Biochemist: The target is a TPM domain-containing protein from Ignavibacteriota, and the binder is an 81-residue minibinder.
Target sequence: MPTDGGPVQLNHYERNTMLLRTNPLRKVLSQRDLDDIAHAIRRAESRTAGEIRVSIHMHRHRRERGLSLQELALHEFHRLGMEKTRDRTGVLLYLLFAERQFHIAADEGIHKRVEDGTWDRIAEEMSRNFHGGRFRDGIIHGVRRVGEVLSAHVPRRPDDTNELPDKVNVD
Starting binder sequence: MSEDVFVLLAIKPEGDGMPHISAFWSDDLEELKKTLKKEIKEVIKEYKGKVDIEVVGAEEGTREELKEFVKELTKEVKEEL

Predicted structure:
């Protein structure tokens, strides 16, 4: 029987609290680590109109076995409503730790503005942390670097509000 | 002795757009190659061959081997479509 690691989408507070108590991710990330990651996202977003989300999974679901990593990340991007930003400037970090994989998905509004190699360098920096077992640090570093890219190309407007719920999604 | 390896794949669909980055890591180069083989087959199937896949990052000692592996595998999978 698979572990009870279902998605954390409805009523963010209640679902996050309940899922972490039984979620296998607790073996690699504490609740404090998840809180630190959420704080890092809020900090990174304070200087940009772009949105940053992190989806963290230990294992993929059974129905997802035939999908590529890219398909998983893009499906999650859509599930989170990330394409619904005003300027198409959402960035998702999709992590699948038991399979030793992650994906950076950037919407077209930011993707078309960055230099070649931007996401490559961020992914490389994150990979070095993950290979060393520093998962919290790797995620926070990735968030900070994405935030720097977003602030350089999509600066925060005076009236911007957070357009999406749930900064960290755990499965 | 285990080897510390990682690879970054840029997935470049035909048409306009910048590549998307998938990252994979492992303690074993042969395990990594098995993972790449599975992923590359699924990506090419998803795009019906209308995609390029390039290695854009890897550990220095394995970078050229992985570049050739991915290049040859991508060509072979497309020819089988």
């Amino acid at each position: 029987m698979p572990t009870d690691g279902g998605p954390v989408q409805l009523n963010h507070y209640e679902r996050n609290t309940m899922l972490l108590r039984t979620n296998p991710l607790r073996k690699v990330l504490s609740q404090r680590d998840l809180d630190d990651i959420a704080h890092a996202i809020r900090r990174a977003e304070s200087r940009t109109a772009g949105e940053i989300r992190v989806s963290i999974h230990m294992h993929r679901h059974r129905r997802e076995r035939g999908l590529s990593l890219q398909e998983l990340a893009l499906h999650e991007f859509h599930r989170l409503g990330m394409e619904k930003t005003r300027d198409r400037t959402g960035v998702l970090l999709y992590l699948l730790f038991a399979e030793r994989q992650f994906h950076i998905a950037a919407d077209e509004g930011i993707h078309k503005r960055v230099e070649d190699g931007t996401w490559d360098r961020i992914a490389e920096e994150m990979s070095r942390n993950f290979h060393g077992g520093r998962f919290r640090d790797g995620i926070i570093h990735g968030v900070r670097r994405v935030g720097e890219v977003l602030s350089a190309h999509v600066p925060r407007r005076p009236d911007d509000t957070n357009e999406l719920p749930d900064k960290v999604n755990v499965d | 002795m285990s080897e510390d390896v990682f690879v970054l794949l840029a997935i470049k669909p035909e048409g306009d757009g910048m590549p998307h980055i998938s990252a994979f890591w492992s303690d074993d180069l042969e395990e990594l190659k098995k993972t790449l083989k599975k992923e590359i087959k699924e990506v090419i199937k998803e795009y019906k061959g209308k995609v390029d896949i390039e290695v854009v990052g890897a550990e220095e000692g394995t970078r050229e081997e992985l570049k050739e592996f991915v290049k040859e595998l991508t060509k072979e999978v497309k020819e089988e479509l």
The poses and binding effects we discuss are all computed, not measured, and only experiments could confirm them. I would like to ask, if you don't mind, whether D4N together with M18L is bad news for the binding of the binder.

Structural biologist: Neither good nor bad, by the prediction; the working design stays as it was. Both residues sit in binder loops. D4 hydrogen-bonds to the target's H131 and rests against it, while N4 keeps only the packing. M18 touches the target's H111, and L18 leans on E108 instead. Elsewhere, the binder's E39 loses its salt bridge with R60 but gains contact with L69. These small exchanges may offset one another, though the pair can't show what each substitution does alone.

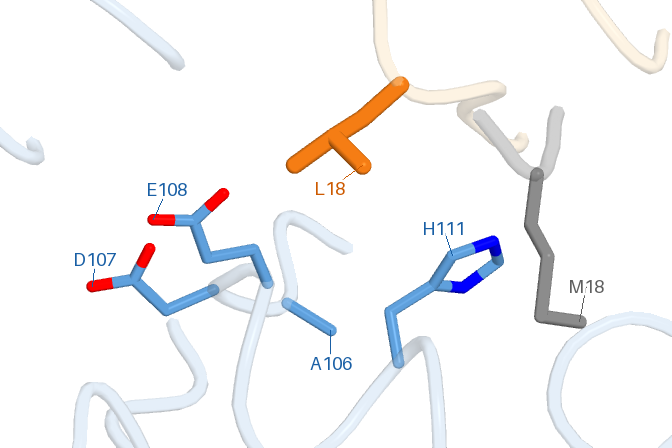
M18L in close-up, with the old binder laid onto the new pose: old side chain gray, new one orange, and target residues A106, D107, E108 and H111 blue. Here and below, any dashes link polar atoms that lie close in one sampled model; the description keeps to bonds found in a majority of the models.

Biochemist: How would you characterise the impact of I21L on the bound state?

Structural biologist: The bound state is predicted to be strongly destabilised, so I21 stays. This residue is in the binder's second strand, where its backbone hydrogen-bonds to the target's H103 and pairs with I104, and its side chain packs against W119. With L21 the model no longer settles on a pose it trusts, so there are no new contacts to interpret. Leucine is as greasy as isoleucine and much the same size, so the difference may lie in side-chain shape, but the contacts can't confirm that.

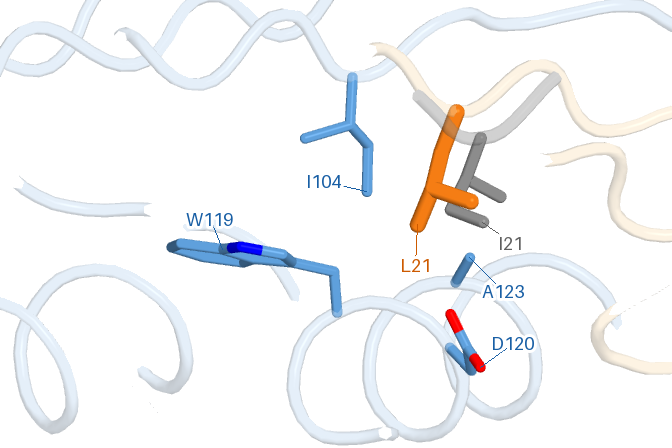
I21L in close-up, with target residues I104, W119, D120 and A123.

Biochemist: State how the I21T substitution alters the interaction between the binder and the target.

Structural biologist: The interaction is predicted to be diminished, plainly but less drastically than with leucine, and the mutant is set aside. T21 still pairs with the backbone of I104, but the backbone bond to H103 and the packing on W119 are gone. In their place, T21 hydrogen-bonds to D120 and packs on it. Threonine is smaller and more polar than isoleucine, which probably suits the aromatic W119 less well.

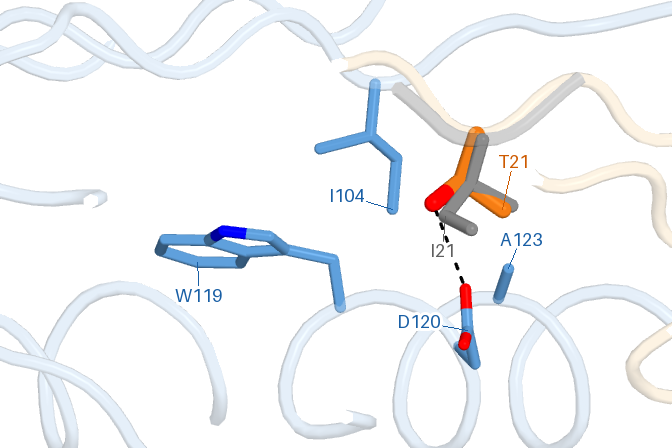
I21T in close-up, with target residues I104, W119, D120 and A123.

Biochemist: I'm tempted to drop S26D from the panel. Would that mean missing a better binder?

Structural biologist: No; it is expected to bind about the same, and S26 remains. At the end of the second strand, S26 makes only slight contact with the target's R100 and H131. D26 forms a salt bridge with R100, as opposite charges should. However, the binder's D27 and E31 already have salt bridges to that arginine, so a third acid may add little.

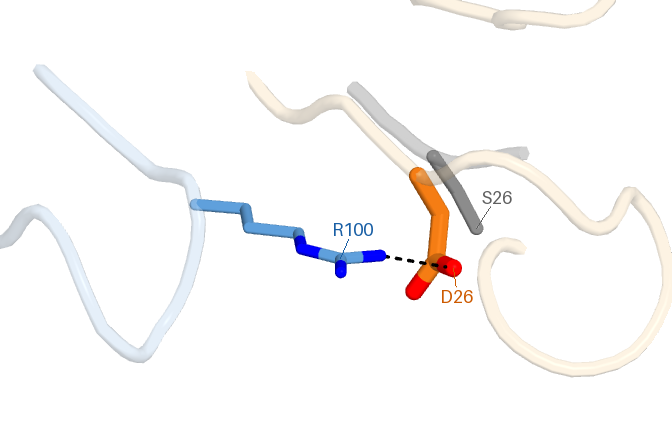
S26D in close-up, with target residue R100.

Biochemist: I'd welcome your opinion on whether S22Q pushes the affinity of the binder up or down.

Structural biologist: Down, and by a wide margin, according to the prediction; S22 is kept. In the middle of the second strand, S22 hydrogen-bonds to the target's H103. Q22 leaves the model without a confident pose. Glutamine is also polar, so polarity alone doesn't explain the loss; its greater bulk is the likelier problem.

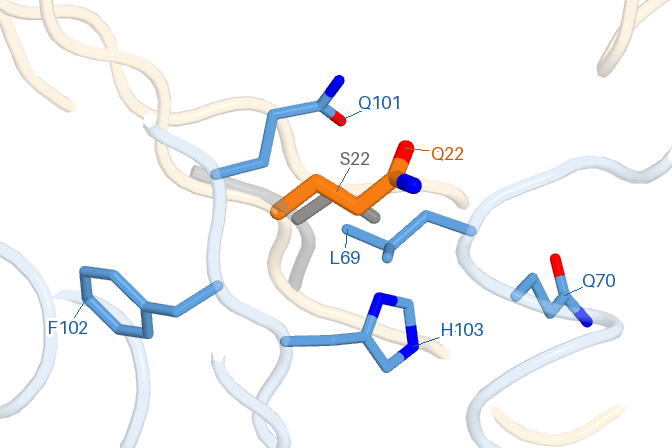
S22Q in close-up, with target residues L69, Q70, Q101, F102 and H103.

Biochemist: Would S26G combined with E46G be bad news for binding?

Structural biologist: Neither bad nor good, as modelled, and neither glycine is carried forward. G26 grazes R100 and H131 much as serine does. On the first helix, E46 hydrogen-bonds to the target's S68 and packs on E71, a residue of the same charge. G46 gives up the bond and most of the packing. Relief from the like charge may compensate for that, but the two substitutions were tried together.

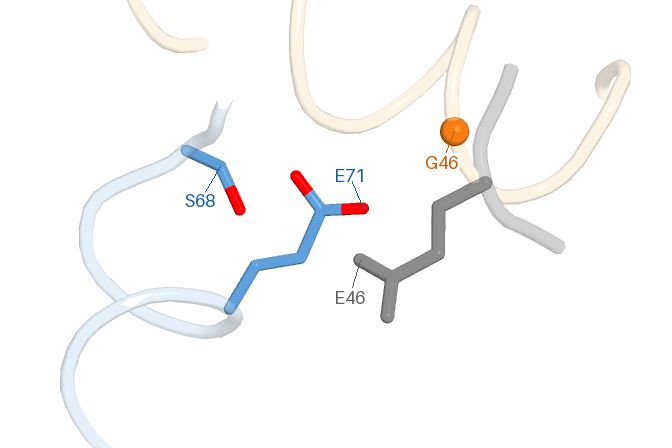
E46G in close-up, with target residues S68 and E71.

Biochemist: And S26H: what is its impact on the bound state?

Structural biologist: The bound state is predicted to be essentially unaltered, so serine stays. H26 packs against R100, where S26 had only a light touch. The larger ring finds a contact, but apparently not one that matters much. Aspartate's salt bridge to the same arginine gave no clear gain either.

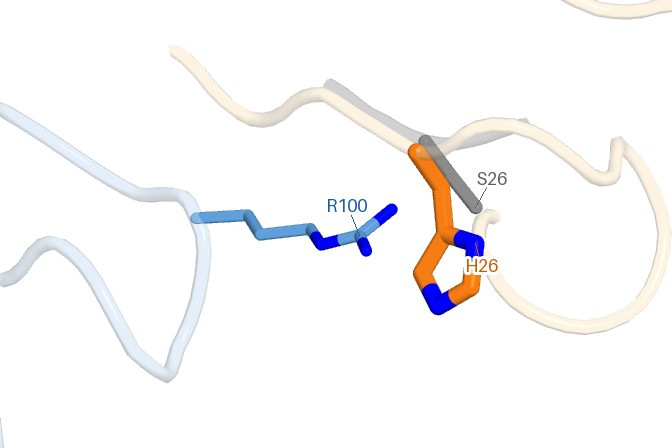
S26H in close-up, with target residue R100.

Biochemist: State how E39F alters the interaction between the binder and the target.

Structural biologist: It is predicted to be severely diminished, and E39 is retained. On the first helix, E39 forms a salt bridge with the target's R60, packs on S68, and hydrogen-bonds through its side chain to the backbone of L69. F39 yields no pose the model is sure of. Phenylalanine has neither the charge nor the polar group for those bonds, which probably accounts for much of the loss.

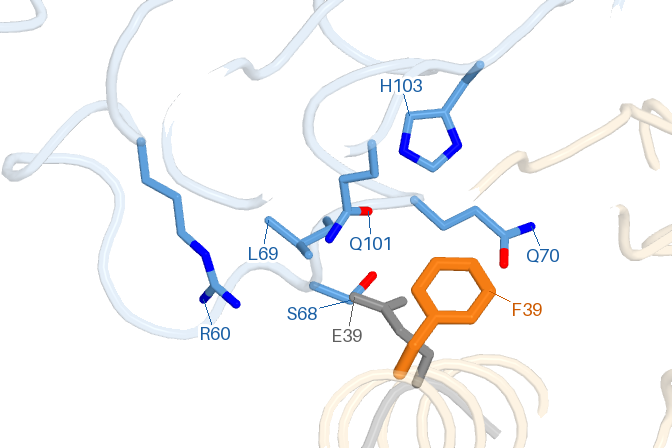
E39F in close-up, with target residues R60, S68, L69, Q70, Q101 and H103.

Biochemist: Should F24D be dropped, or would we miss a better binder?

Structural biologist: Drop it; binding is predicted to decline sharply. F24, in the second strand, packs on the target's L69 and Q101. With D24 the model loses confidence in the pose altogether. A small, charged side chain is a poor partner for a greasy leucine, so the lost hydrophobic contact is the likely cause. The working design keeps its phenylalanine.

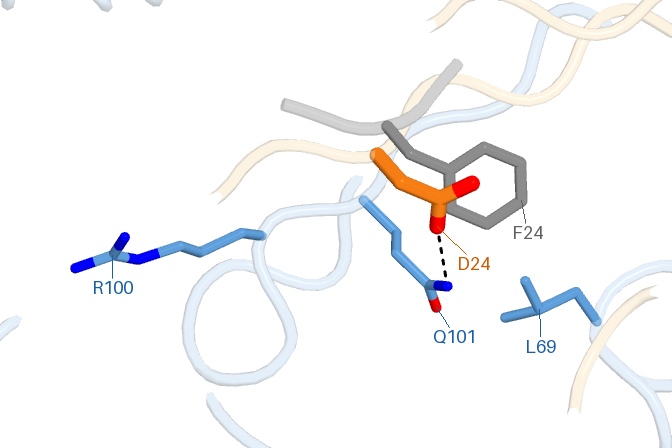
F24D in close-up, with target residues L69, R100 and Q101.

Biochemist: Does W25V push the affinity up or down?

Structural biologist: Down, and steeply, in the prediction, so W25 stays. Near the end of the second strand, it packs on the target's F97, R100, Q101, F102 and F130, while its backbone pairs with R100. V25 gives no reliable pose. Valine is much smaller and has no aromatic ring, so it probably can't cover so broad a patch.

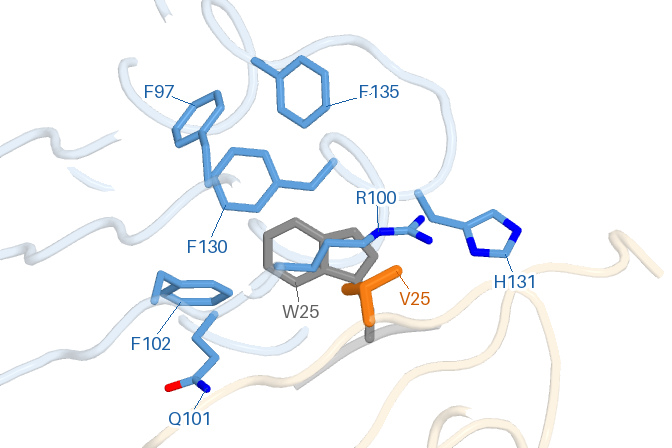
W25V in close-up, with target residues F97, R100, Q101, F102, F130, H131 and F135.

Biochemist: I would like to ask whether E42A is bad news for the binding of the binder.

Structural biologist: No, the prediction calls it good news, a plain improvement, and A42 joins the working design. E42 lies on the first helix and packs on the target's S68; A42 does the same. The listed contacts therefore don't explain the gain. All one can say is that the glutamate's charge had no partner on the target, so losing it seems to cost nothing there.

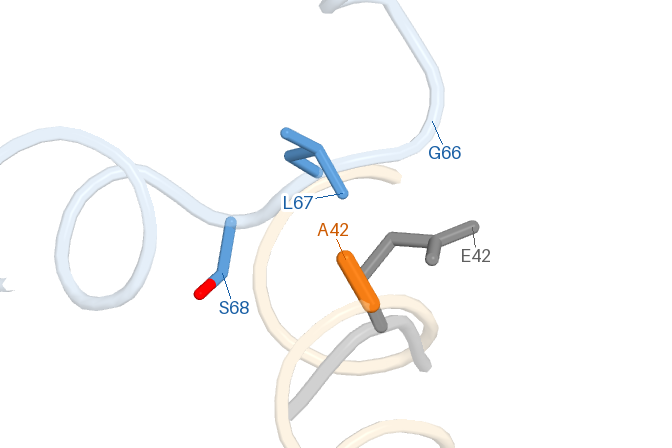
E42A in close-up, with target residues G66, L67 and S68.

Biochemist: Starting from that A42 design, how would you characterise the impact of F6Y with L8I on the bound state?

Structural biologist: The bound state is predicted to be stabilised, again plainly, and both substitutions are carried forward. They sit in the binder's first strand. F6 packs on the target's E124, S127 and R128; Y6 keeps all three and adds a hydrogen bond to E124. L8 touches D120, A123 and E124, and I8 retains the last two. Tyrosine's hydroxyl may be what helps, but the pair came together, so the credit can't be assigned.

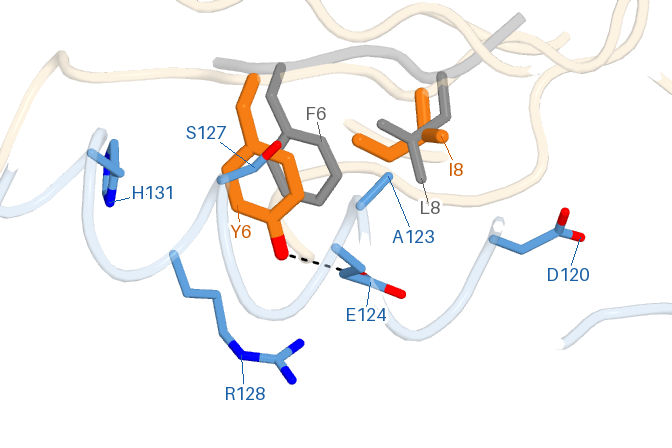
F6Y and L8I in close-up, with target residues D120, A123, E124, S127, R128 and H131.

Biochemist: State how P19A alters the interaction between the binder and the target.

Structural biologist: It is predicted to be greatly enhanced, and A19 enters the working design. P19, at the start of the second strand, only grazes the target's H111. A19 pairs backbone to backbone with A106 and packs on H111 and W119. Nearby, M18 now reaches L74 and F77. Proline lacks the backbone hydrogen that other residues bring to strand pairing, so its removal probably lets the strand pair further along the target.

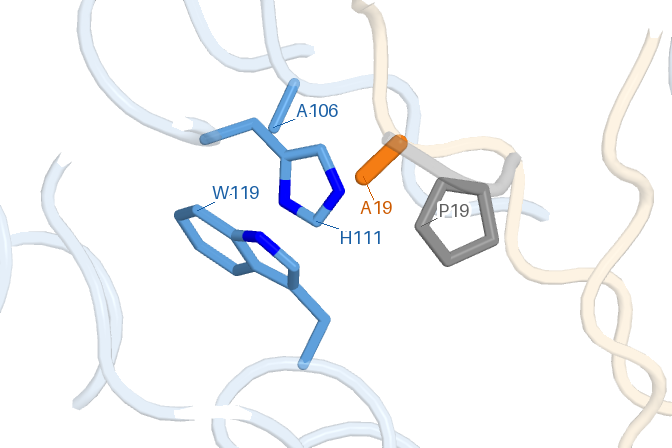
P19A in close-up, with the old binder laid onto the new pose and target residues A106, H111 and W119.

Biochemist: I'm tempted to drop A23T plus D27S. Would we miss a better binder?

Structural biologist: No, the pair is predicted to bind about the same, and neither is adopted. In the second strand, T23 keeps A23's backbone pairing with the target's F102 and its packing there. In the loop beyond, D27 has a salt bridge with R100, which S27 reduces to a faint contact. E31 also carried a salt bridge to R100 in the starting design, so this one may be partly redundant.

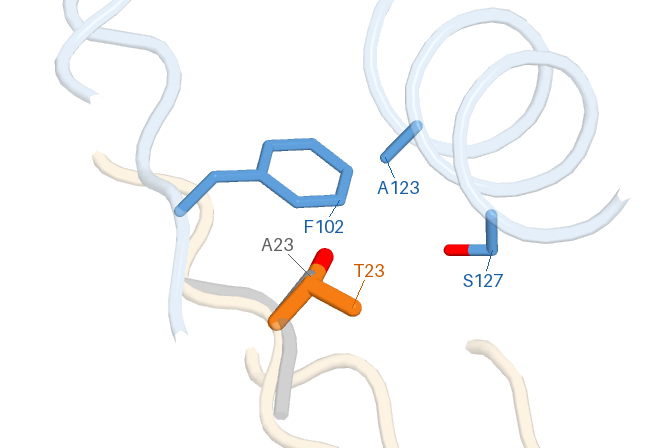
A23T in close-up, with target residues F102, A123 and S127.

Biochemist: And D4P with A23M: affinity up or down?

Structural biologist: Neither direction, it seems from the prediction, so D4 and A23 stay. P4 packs on the target's H131 just as D4 does. M23 keeps the pairing and packing with F102 and, being longer, also reaches S127. Meanwhile Y6 loses its contact with S127, and W25 loses its own with F102. The new contact may simply replace old ones.

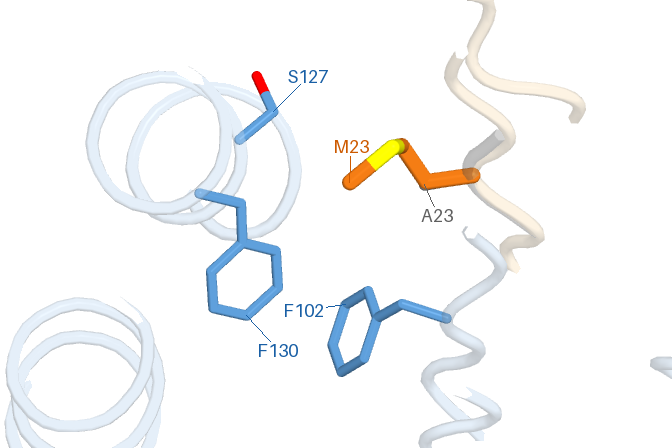
A23M in close-up, with target residues F102, S127 and F130.

Biochemist: Is V56L bad news for binding?

Structural biologist: Neither bad nor good, as computed, and the valine remains. V56 is in the third strand and packs on the target's D120, as does L56. Exchanging one greasy side chain for a slightly larger one beside an acid seems to gain nothing.

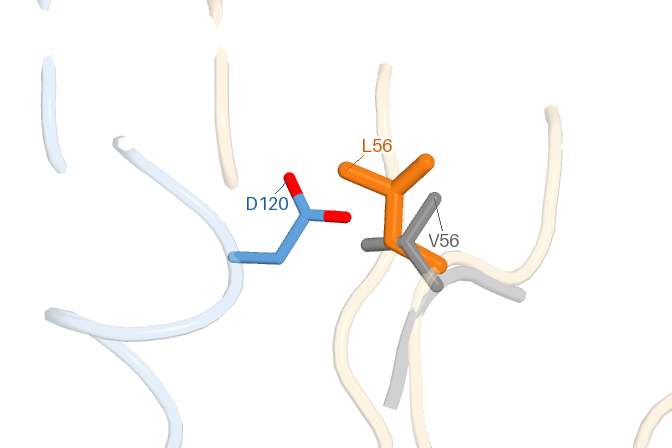
V56L in close-up, with target residue D120.

Biochemist: What does V77L do to the bound state?

Structural biologist: The prediction leaves it unaltered, and V77 is kept. This residue is on the second helix and has no steady contact with the target, either as valine or as leucine. A similar greasy side chain away from the interface would be expected to matter little.

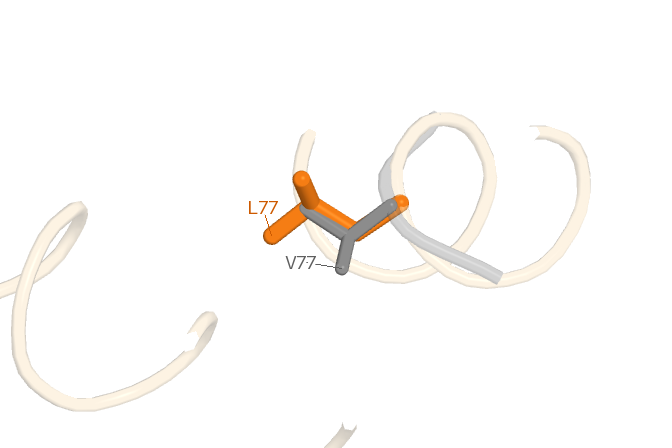
V77L in close-up, with no target residue near enough to be drawn.

Biochemist: State how W25F with E46Y alters the interaction.

Structural biologist: It is predicted to leave the interaction unaltered, so W25 and E46 stay. F25 keeps the backbone pairing with the target's R100 and packs on R100, F102, S127, F130 and H131, giving up F97 and Q101. Y46 still packs on E71, without the like charge. Phenylalanine's aromatic ring may preserve what valine could not, though a gain from Y46 could be masking a small loss.

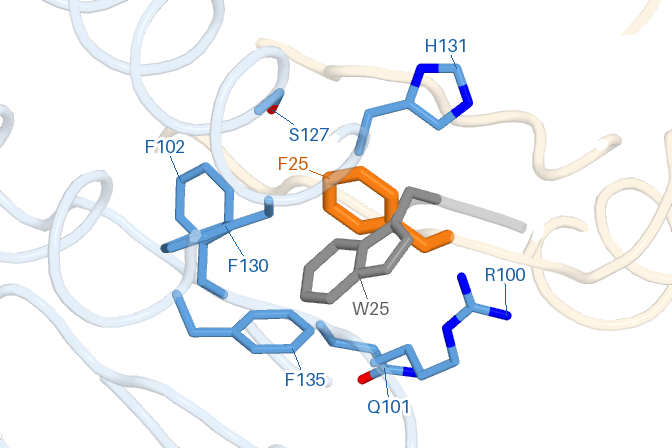
W25F in close-up, with target residues R100, Q101, F102, S127, F130, H131 and F135.

Biochemist: Which design comes out best?

Structural biologist: The one carrying F6Y, L8I, P19A and E42A, predicted to bind far better than the starting design.
Best design sequence: MSEDVYVILAIKPEGDGMAHISAFWSDDLEELKKTLKKEIKAVIKEYKGKVDIEVVGAEEGTREELKEFVKELTKEVKEEL

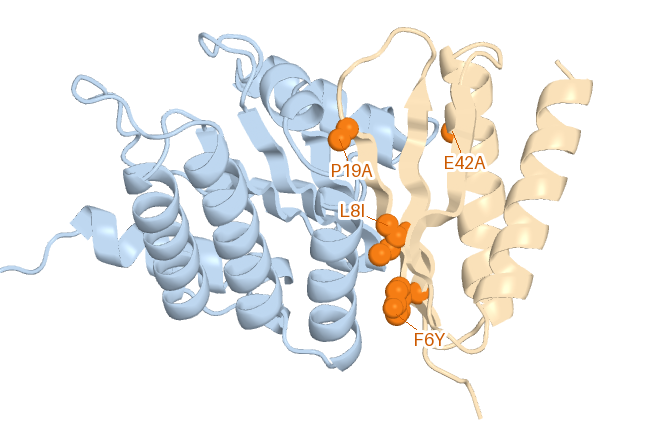
The whole final complex, with the target pale blue, the binder pale orange, and the side chains that differ from the start as orange spheres.

Biochemist: So what does this target want from a binder?

Structural biologist: Above all, the predictions favor a strand that pairs along the target's R100 to A106. Within it, position 19 should be free of proline, and alanine does well. Position 21 wants isoleucine, since leucine and threonine both lose out. Position 22 wants small, polar serine rather than longer glutamine. Position 24 needs a greasy side chain such as phenylalanine for L69, not an acid. Position 25 needs a broad aromatic: tryptophan serves, valine fails, and phenylalanine appears tolerable, though it was tried only alongside E46Y.

On the first helix, glutamate at 39 suits R60 and the backbone of L69, and phenylalanine does not. At 42, alanine is favored over glutamate, for reasons the contacts don't show. In the first strand, tyrosine at 6 and isoleucine at 8 are favored as a pair. Positions 26, 56 and 77 tolerate the changes tried, and 23 seems to as well, though only in paired trials. Extra charge aimed at R100 brings no clear benefit. The things to avoid are proline where the strand should pair, charge against greasy surface, and added bulk at serine 22.